# Minibinder mutants against a bacterial CYTH domain-containing protein

Target, a bacterial CYTH domain-containing protein: MGLEIERRFLVTDDGWTSHAGPPQPLRQGYLASSAEGITVRMRLRGEDQAWLTLKASADPSGIARHEFEYGIPVSDAEDLWRLAPHRLEKIRYALDLPGGEWVVDCFAEANAPLVLAEVELTRADDALEIPAWCGREVTGQARWSNAVLASDPLQSWGAEERQLWGFR

Starting binder: SRPDKDSDNGNGITINLSNPPTPEITRPLIALAANTIKILEAKIKKLKEAGDNAAEFIRALELFRLLRRILLRLLREELAREAAQ

All structures and binding effects here are computed estimates that still await experimental testing.

## Helix 2

Predicted affinity went down for the binder mutant Ile70Glu. In the parent (the best design so far), Ile70 lay against target Asp76 and Leu80. The mutant could not be placed reliably, but a carboxylate would probably suit neither the acidic neighbour nor the hydrophobic one.

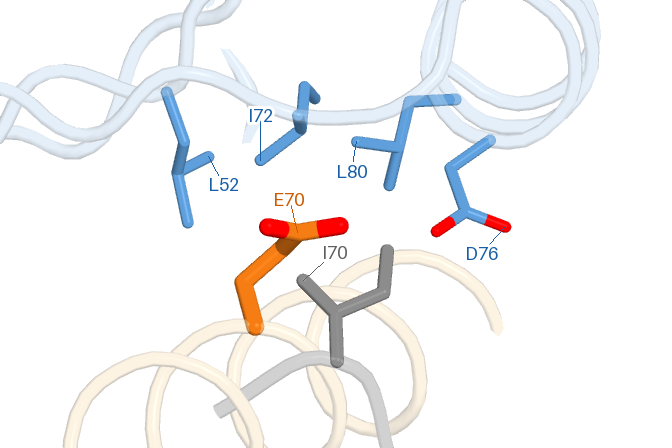
Ile70Glu overlaid on the parent's pose near target Asp76 and Leu80, with the old side chain gray, the new one orange and target residues blue. Each close-up shows one of several predicted models, with close polar atoms joined by dashes; the discussion ignores those that don't recur across predictions.

The Glu62Thr/Leu63Asn form performed worse than the parent in the predictions. Binder Glu62 had touched target Leu83, and binder Leu63 had touched target Leu31. No dependable pose emerged. A polar amide may suit this leucine patch poorly, though neither mutation was tested alone.

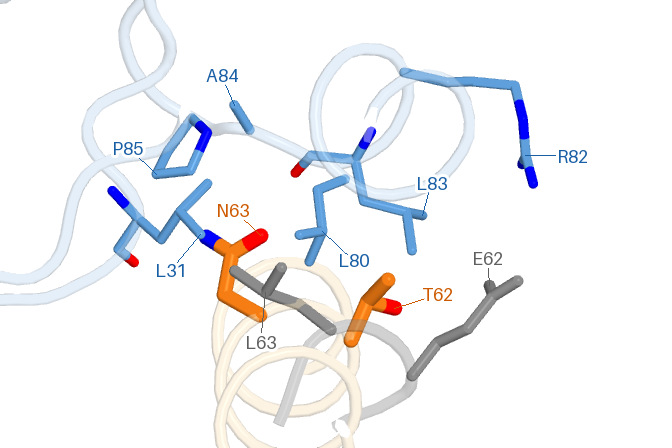
Glu62Thr and Leu63Asn overlaid on the parent's pose near target Leu31 and Leu83.

Arg59Met looked like neither a better nor a worse binder in the model, and the parent stayed. The arginine only grazed target Arg82 and Leu83, and methionine found no lasting contact, so there was apparently little to lose.

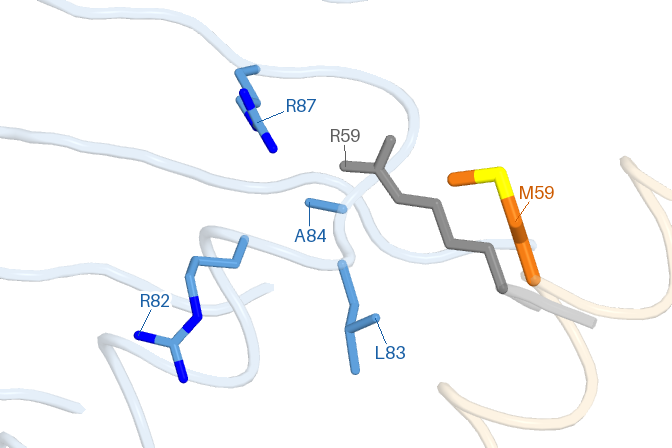
Arg59Met beside target Arg82 and Leu83.

## The N-terminal loop and the helices

Asn11Gly was predicted to bind far better and became the parent. The asparagine had no consistent partner, and glycine merely brushed target Glu6, Arg8, Thr139 and Gly140. Nearby, however, binder Gly12 gained a backbone hydrogen bond to target Glu6, and binder Asn16 bonded to target Glu67, which lost its backbone bond to binder Leu17. Glycine's flexibility may have let the loop settle against the target strand.

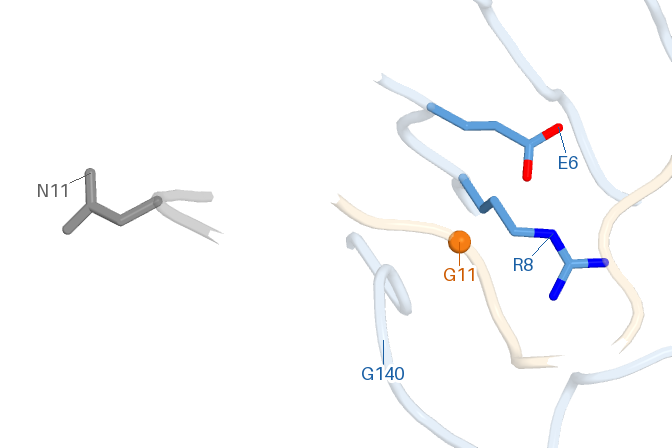
Asn11Gly near target Glu6, Arg8 and Gly140, with the old binder overlaid on the new pose.

Once Arg2Tyr and Arg59Tyr were made, the modelled interaction was severely undermined. Binder Arg2 lost its salt bridge to target Glu67, and its replacement found no stable partner. Binder Tyr59 hydrogen-bonded to the backbone of target Arg82 and Leu83, yet these added bonds did not rescue the pair.

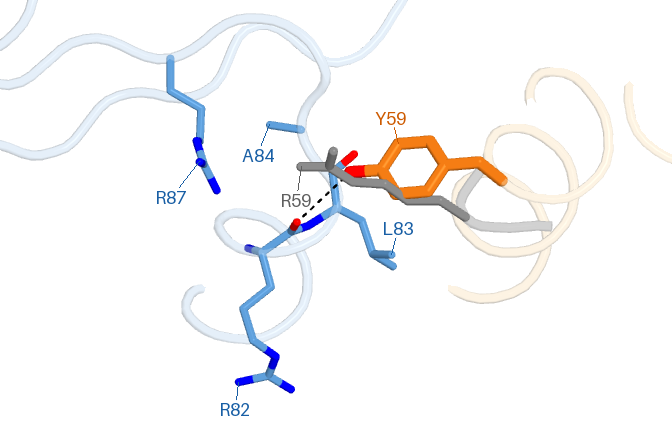
Arg59Tyr beside target Arg82 and Leu83.

For Arg59Glu, the prediction was a large loss in affinity, with no reliable pose. The arginine's faint contact with target Leu83 did not explain this. Since methionine had been tolerated, gaining a negative charge may have mattered more than losing a positive one.

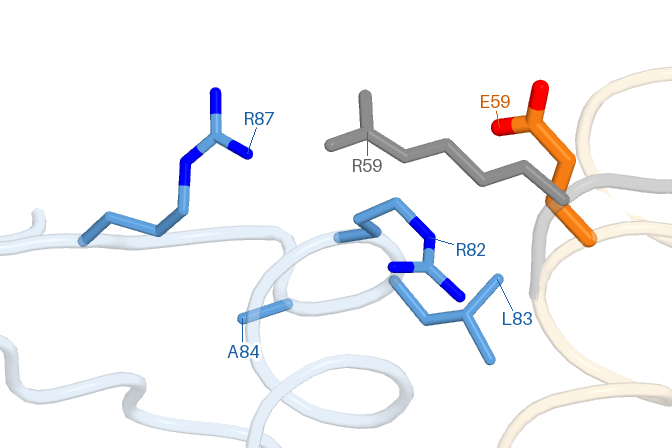
Arg59Glu near target Arg82, Leu83 and Arg87.

Predicted affinity fell sharply for Gly12Leu/Ile25Phe. Binder Phe25 kept the isoleucine's contact with target Phe68 and also reached target Leu54 and Ala56. Binder Leu12, however, lost the backbone bond to target Glu6 and only skimmed target Glu4. Disturbing the loop plausibly outweighed any extra helix packing.

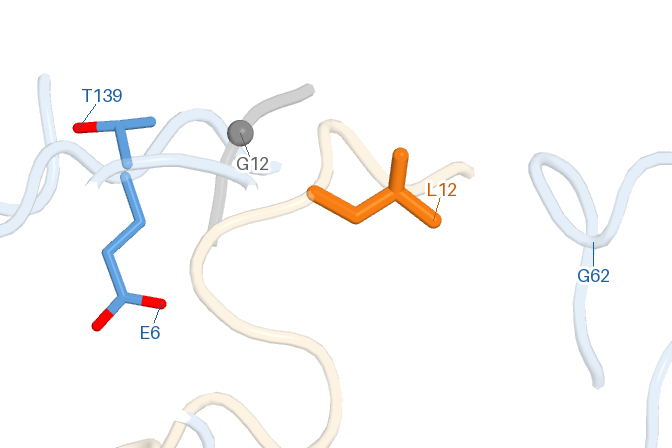
Gly12Leu near target Glu6, Gly62 and Thr139.

## The strand, flanking loops and helix 2

The Asn19Gln form outperformed the parent in the predictions and replaced it. Glutamine stayed against target Phe68 but gave up the asparagine's hydrogen bonds to target His66 and the Glu67 backbone. Elsewhere, binder Leu71 gained contact with target Tyr70. The local contacts did not explain the improvement.

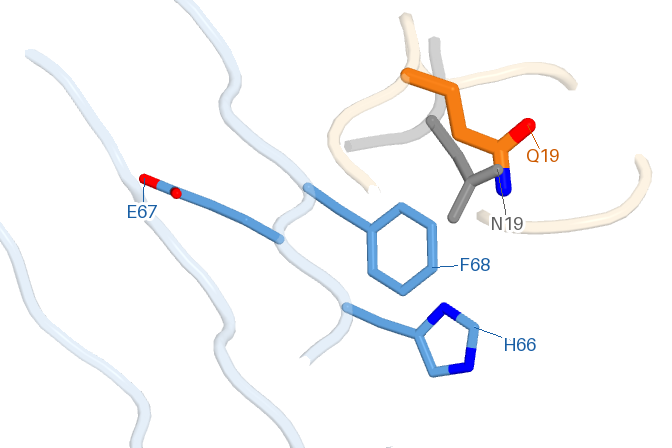
Asn19Gln beside target His66, Glu67 and Phe68.

Pro3Val/Leu74Ala looked like a better binder in the model, and both mutations were carried forward. Binder Pro3 had rested on target Trp51 and Glu69, whereas valine lightly touched target Arg92. Binder Ala74 still met target Tyr70, as the leucine had. Removing proline may have freed the N-terminus to move, but the two effects were not separated.

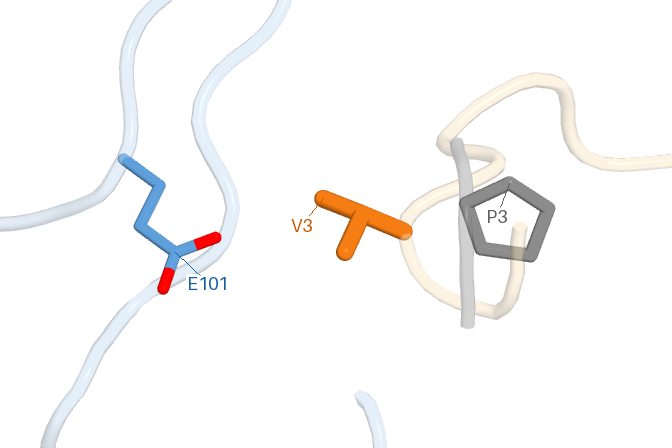
Pro3Val near target Glu101, with the old binder overlaid on the new pose.

With Ile15Met and Leu17Tyr in place, the computed interaction was greatly weakened. The backbone bonds of binder residue 15 moved from target Ile63 and Arg65 to Arg65 and Glu67, and those of binder residue 17 moved from target Arg65 to Glu67 and Glu69. Binder Gly10 and Gly12 also lost their backbone bonds. The strand had apparently slipped in register, pulling the loop off its anchors.

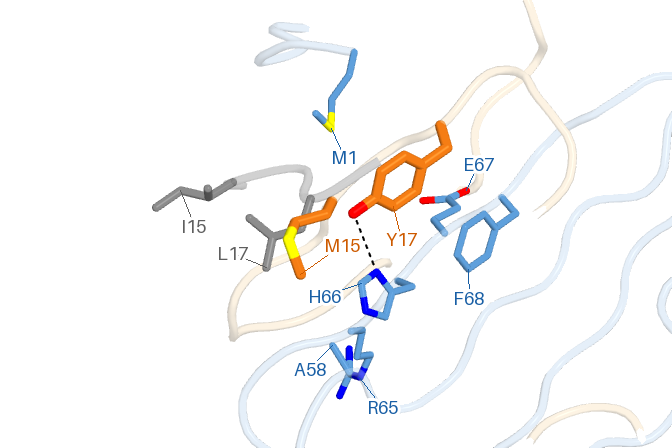
Ile15Met and Leu17Tyr near target Met1 and Arg65 to Phe68, with the old binder overlaid on the new pose.

The estimate for Arg2Val/Leu67Asp was a large drop in predicted affinity, without a trustworthy pose. Binder Arg2 had no firm contact in this parent, while binder Leu67 sat against target Leu52 and Leu80. Burying a charge between those leucines was the likelier cause.

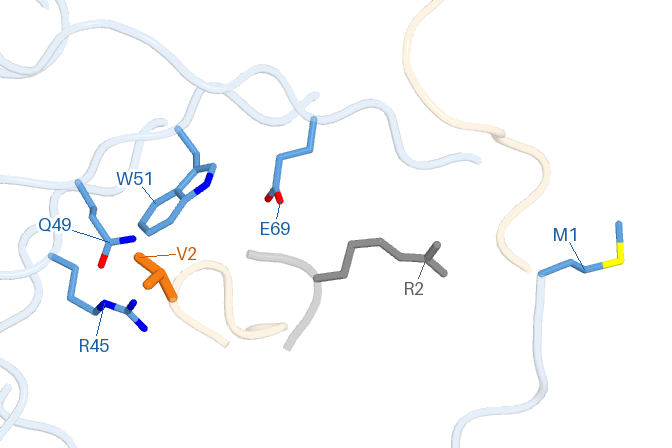
Arg2Val overlaid on the parent's pose near target Arg45, Trp51 and Glu69.

Glu62Arg was expected to bind about as well as the parent and was not kept. Both side chains leaned on target Leu83, suggesting that this contact was indifferent to charge.

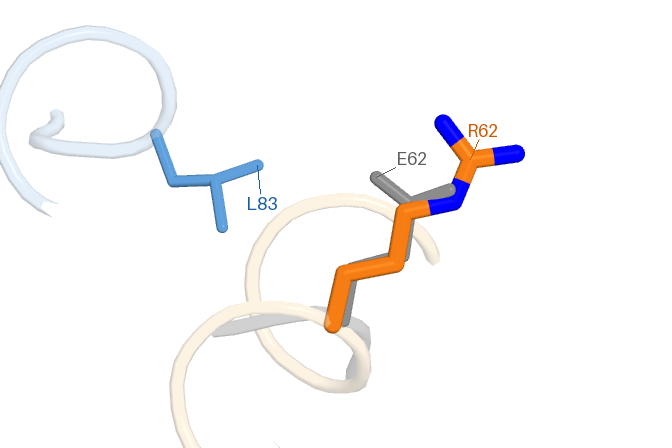
Glu62Arg beside target Leu83.

Predicted affinity stayed about the same for Asn9Gln, leaving the parent unchanged. Both amides made only glancing contact with target Gly140 to Ala142 and Ser145. The longer glutamine also brushed target Arg65, to no evident benefit.

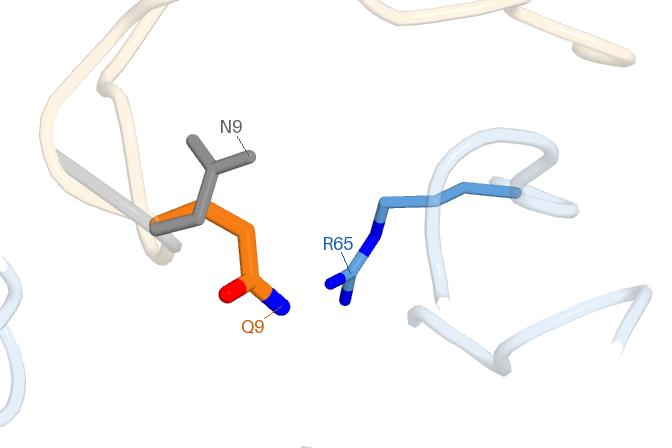
Asn9Gln near target Arg65.

## The helical face and the charged loop

The Leu32Tyr/Leu63Ala form performed better in the predictions and became the parent. On helix 1, binder Leu32 had made no regular contact, but tyrosine reached target Ile38 and Val40. Binder Ala63 retained the leucine's contacts with target Leu31 and Leu83. Farther away, binder Lys5 gained a salt bridge to target Glu120, and binder Asp8 a hydrogen bond to target Tyr30. Adding bulk on one helix while trimming the other may have improved the fit.

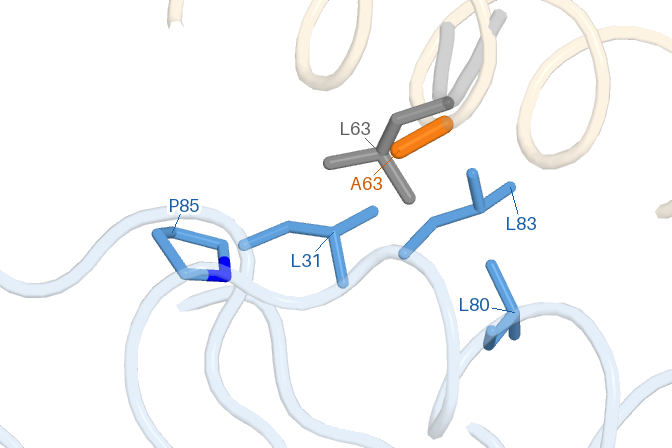
Leu63Ala near target Leu31, Leu80 and Leu83.

Glu62Ala looked level with the parent in the model and was not adopted. Even alanine touched target Leu83. This tolerance suggested, without proving it, that Leu63Asn had caused the earlier loss with Glu62Thr/Leu63Asn.

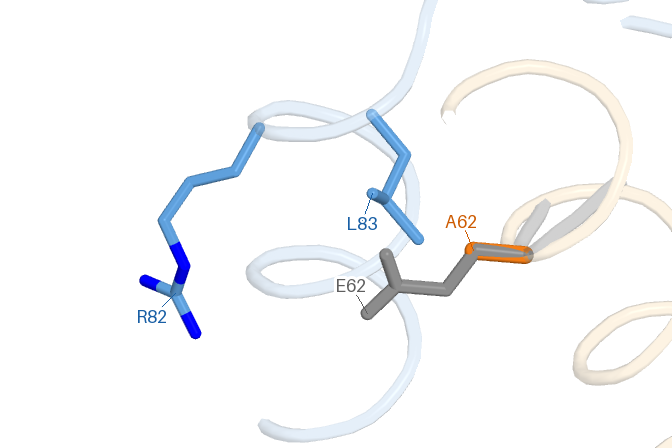
Glu62Ala beside target Arg82 and Leu83.

After Asp6Met, the predicted strength of the interaction was roughly preserved, and the parent stood. The aspartate had formed salt bridges with target Arg41 and Lys90 and hydrogen bonds with target Gln28, Lys55 and Asn146. Methionine simply lay against target Lys90. Those polar bonds may have only just repaid the cost of stripping water from a charge.

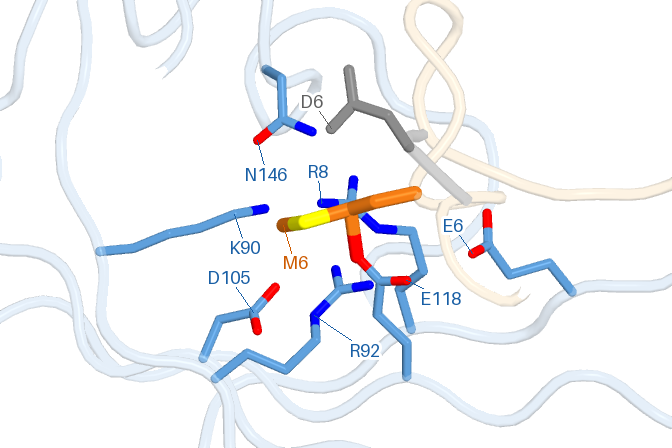
Asp6Met near target Lys90, Arg92 and Asn146.

For Asp8Tyr/Gln19Arg, the prediction was no real difference, and neither mutation was kept. The pose shifted. Binder Tyr8 lost the aspartate's links to target Tyr30, Arg41 and Lys55, while binder Arg19 touched target Met1 and bonded to target His66 and the Glu67 backbone, where glutamine had hardly engaged. Gains and losses may have cancelled.

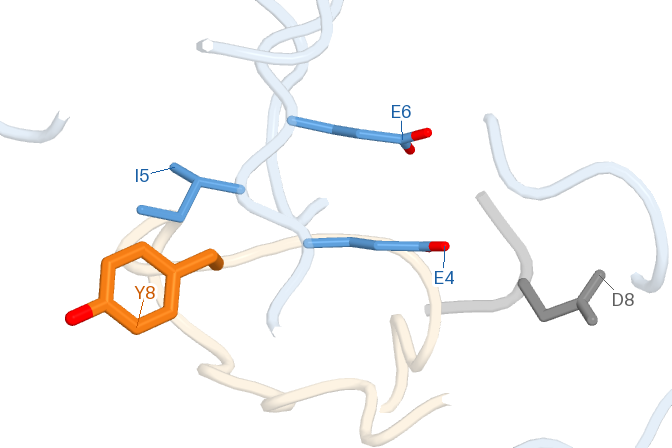
Asp8Tyr near target Glu4, Ile5 and Glu6, with the old binder overlaid on the new pose.

Predicted affinity went down for Leu29Val. The leucine on helix 1 spanned target Leu54, Phe68 and Tyr70, whereas valine kept only Leu54. The shorter side chain probably could not reach the aromatic rings.

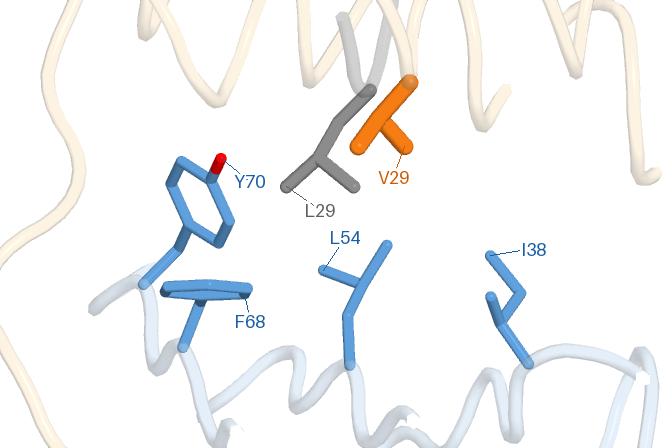
Leu29Val among target Leu54, Phe68 and Tyr70.

## The whole interface

The best design overall carried Pro3Val, Asn11Gly, Asn19Gln, Leu32Tyr, Leu63Ala and Leu74Ala. It was predicted to bind far better than the start, with a confidently modelled interface.

Final binder: SRVDKDSDNGGGITINLSQPPTPEITRPLIAYAANTIKILEAKIKKLKEAGDNAAEFIRALEAFRLLRRILLRALREELAREAAQ

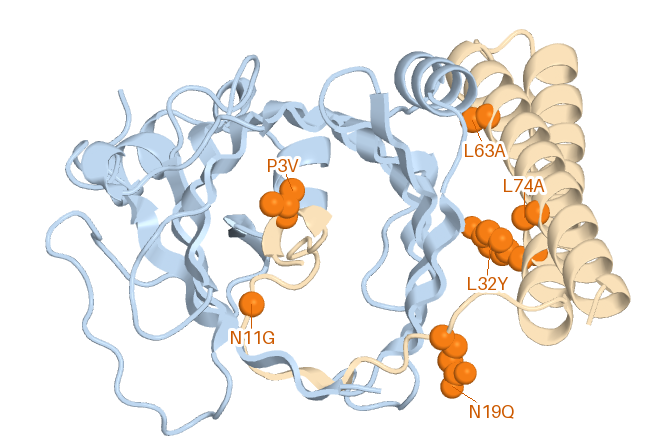
The final complex, with the target pale blue, the binder pale orange and side chains that differ from the start as orange spheres.

The predictions favored a binder that paired its backbone with the target's strands and covered the target's hydrophobic surface with its helices. Binder residues 12 to 17 bonded to target Gly2, Glu4, Glu6, Ile63 and Arg65. Glycine at binder position 11 gave the clearest gain, while double mutants that replaced binder Gly12, or Ile15 and Leu17, fared badly.

On the binder's helices, the predictions favored leucine's reach at position 29, nonpolar side chains at 63, 67 and 70, and Tyr32 together with a small Ala63. Binder positions 6, 9 and 62 tolerated the single mutations tried. The main things to avoid were shortening binder Leu29, shifting the strand's register, and placing acidic side chains at binder positions 59, 70 and probably 67.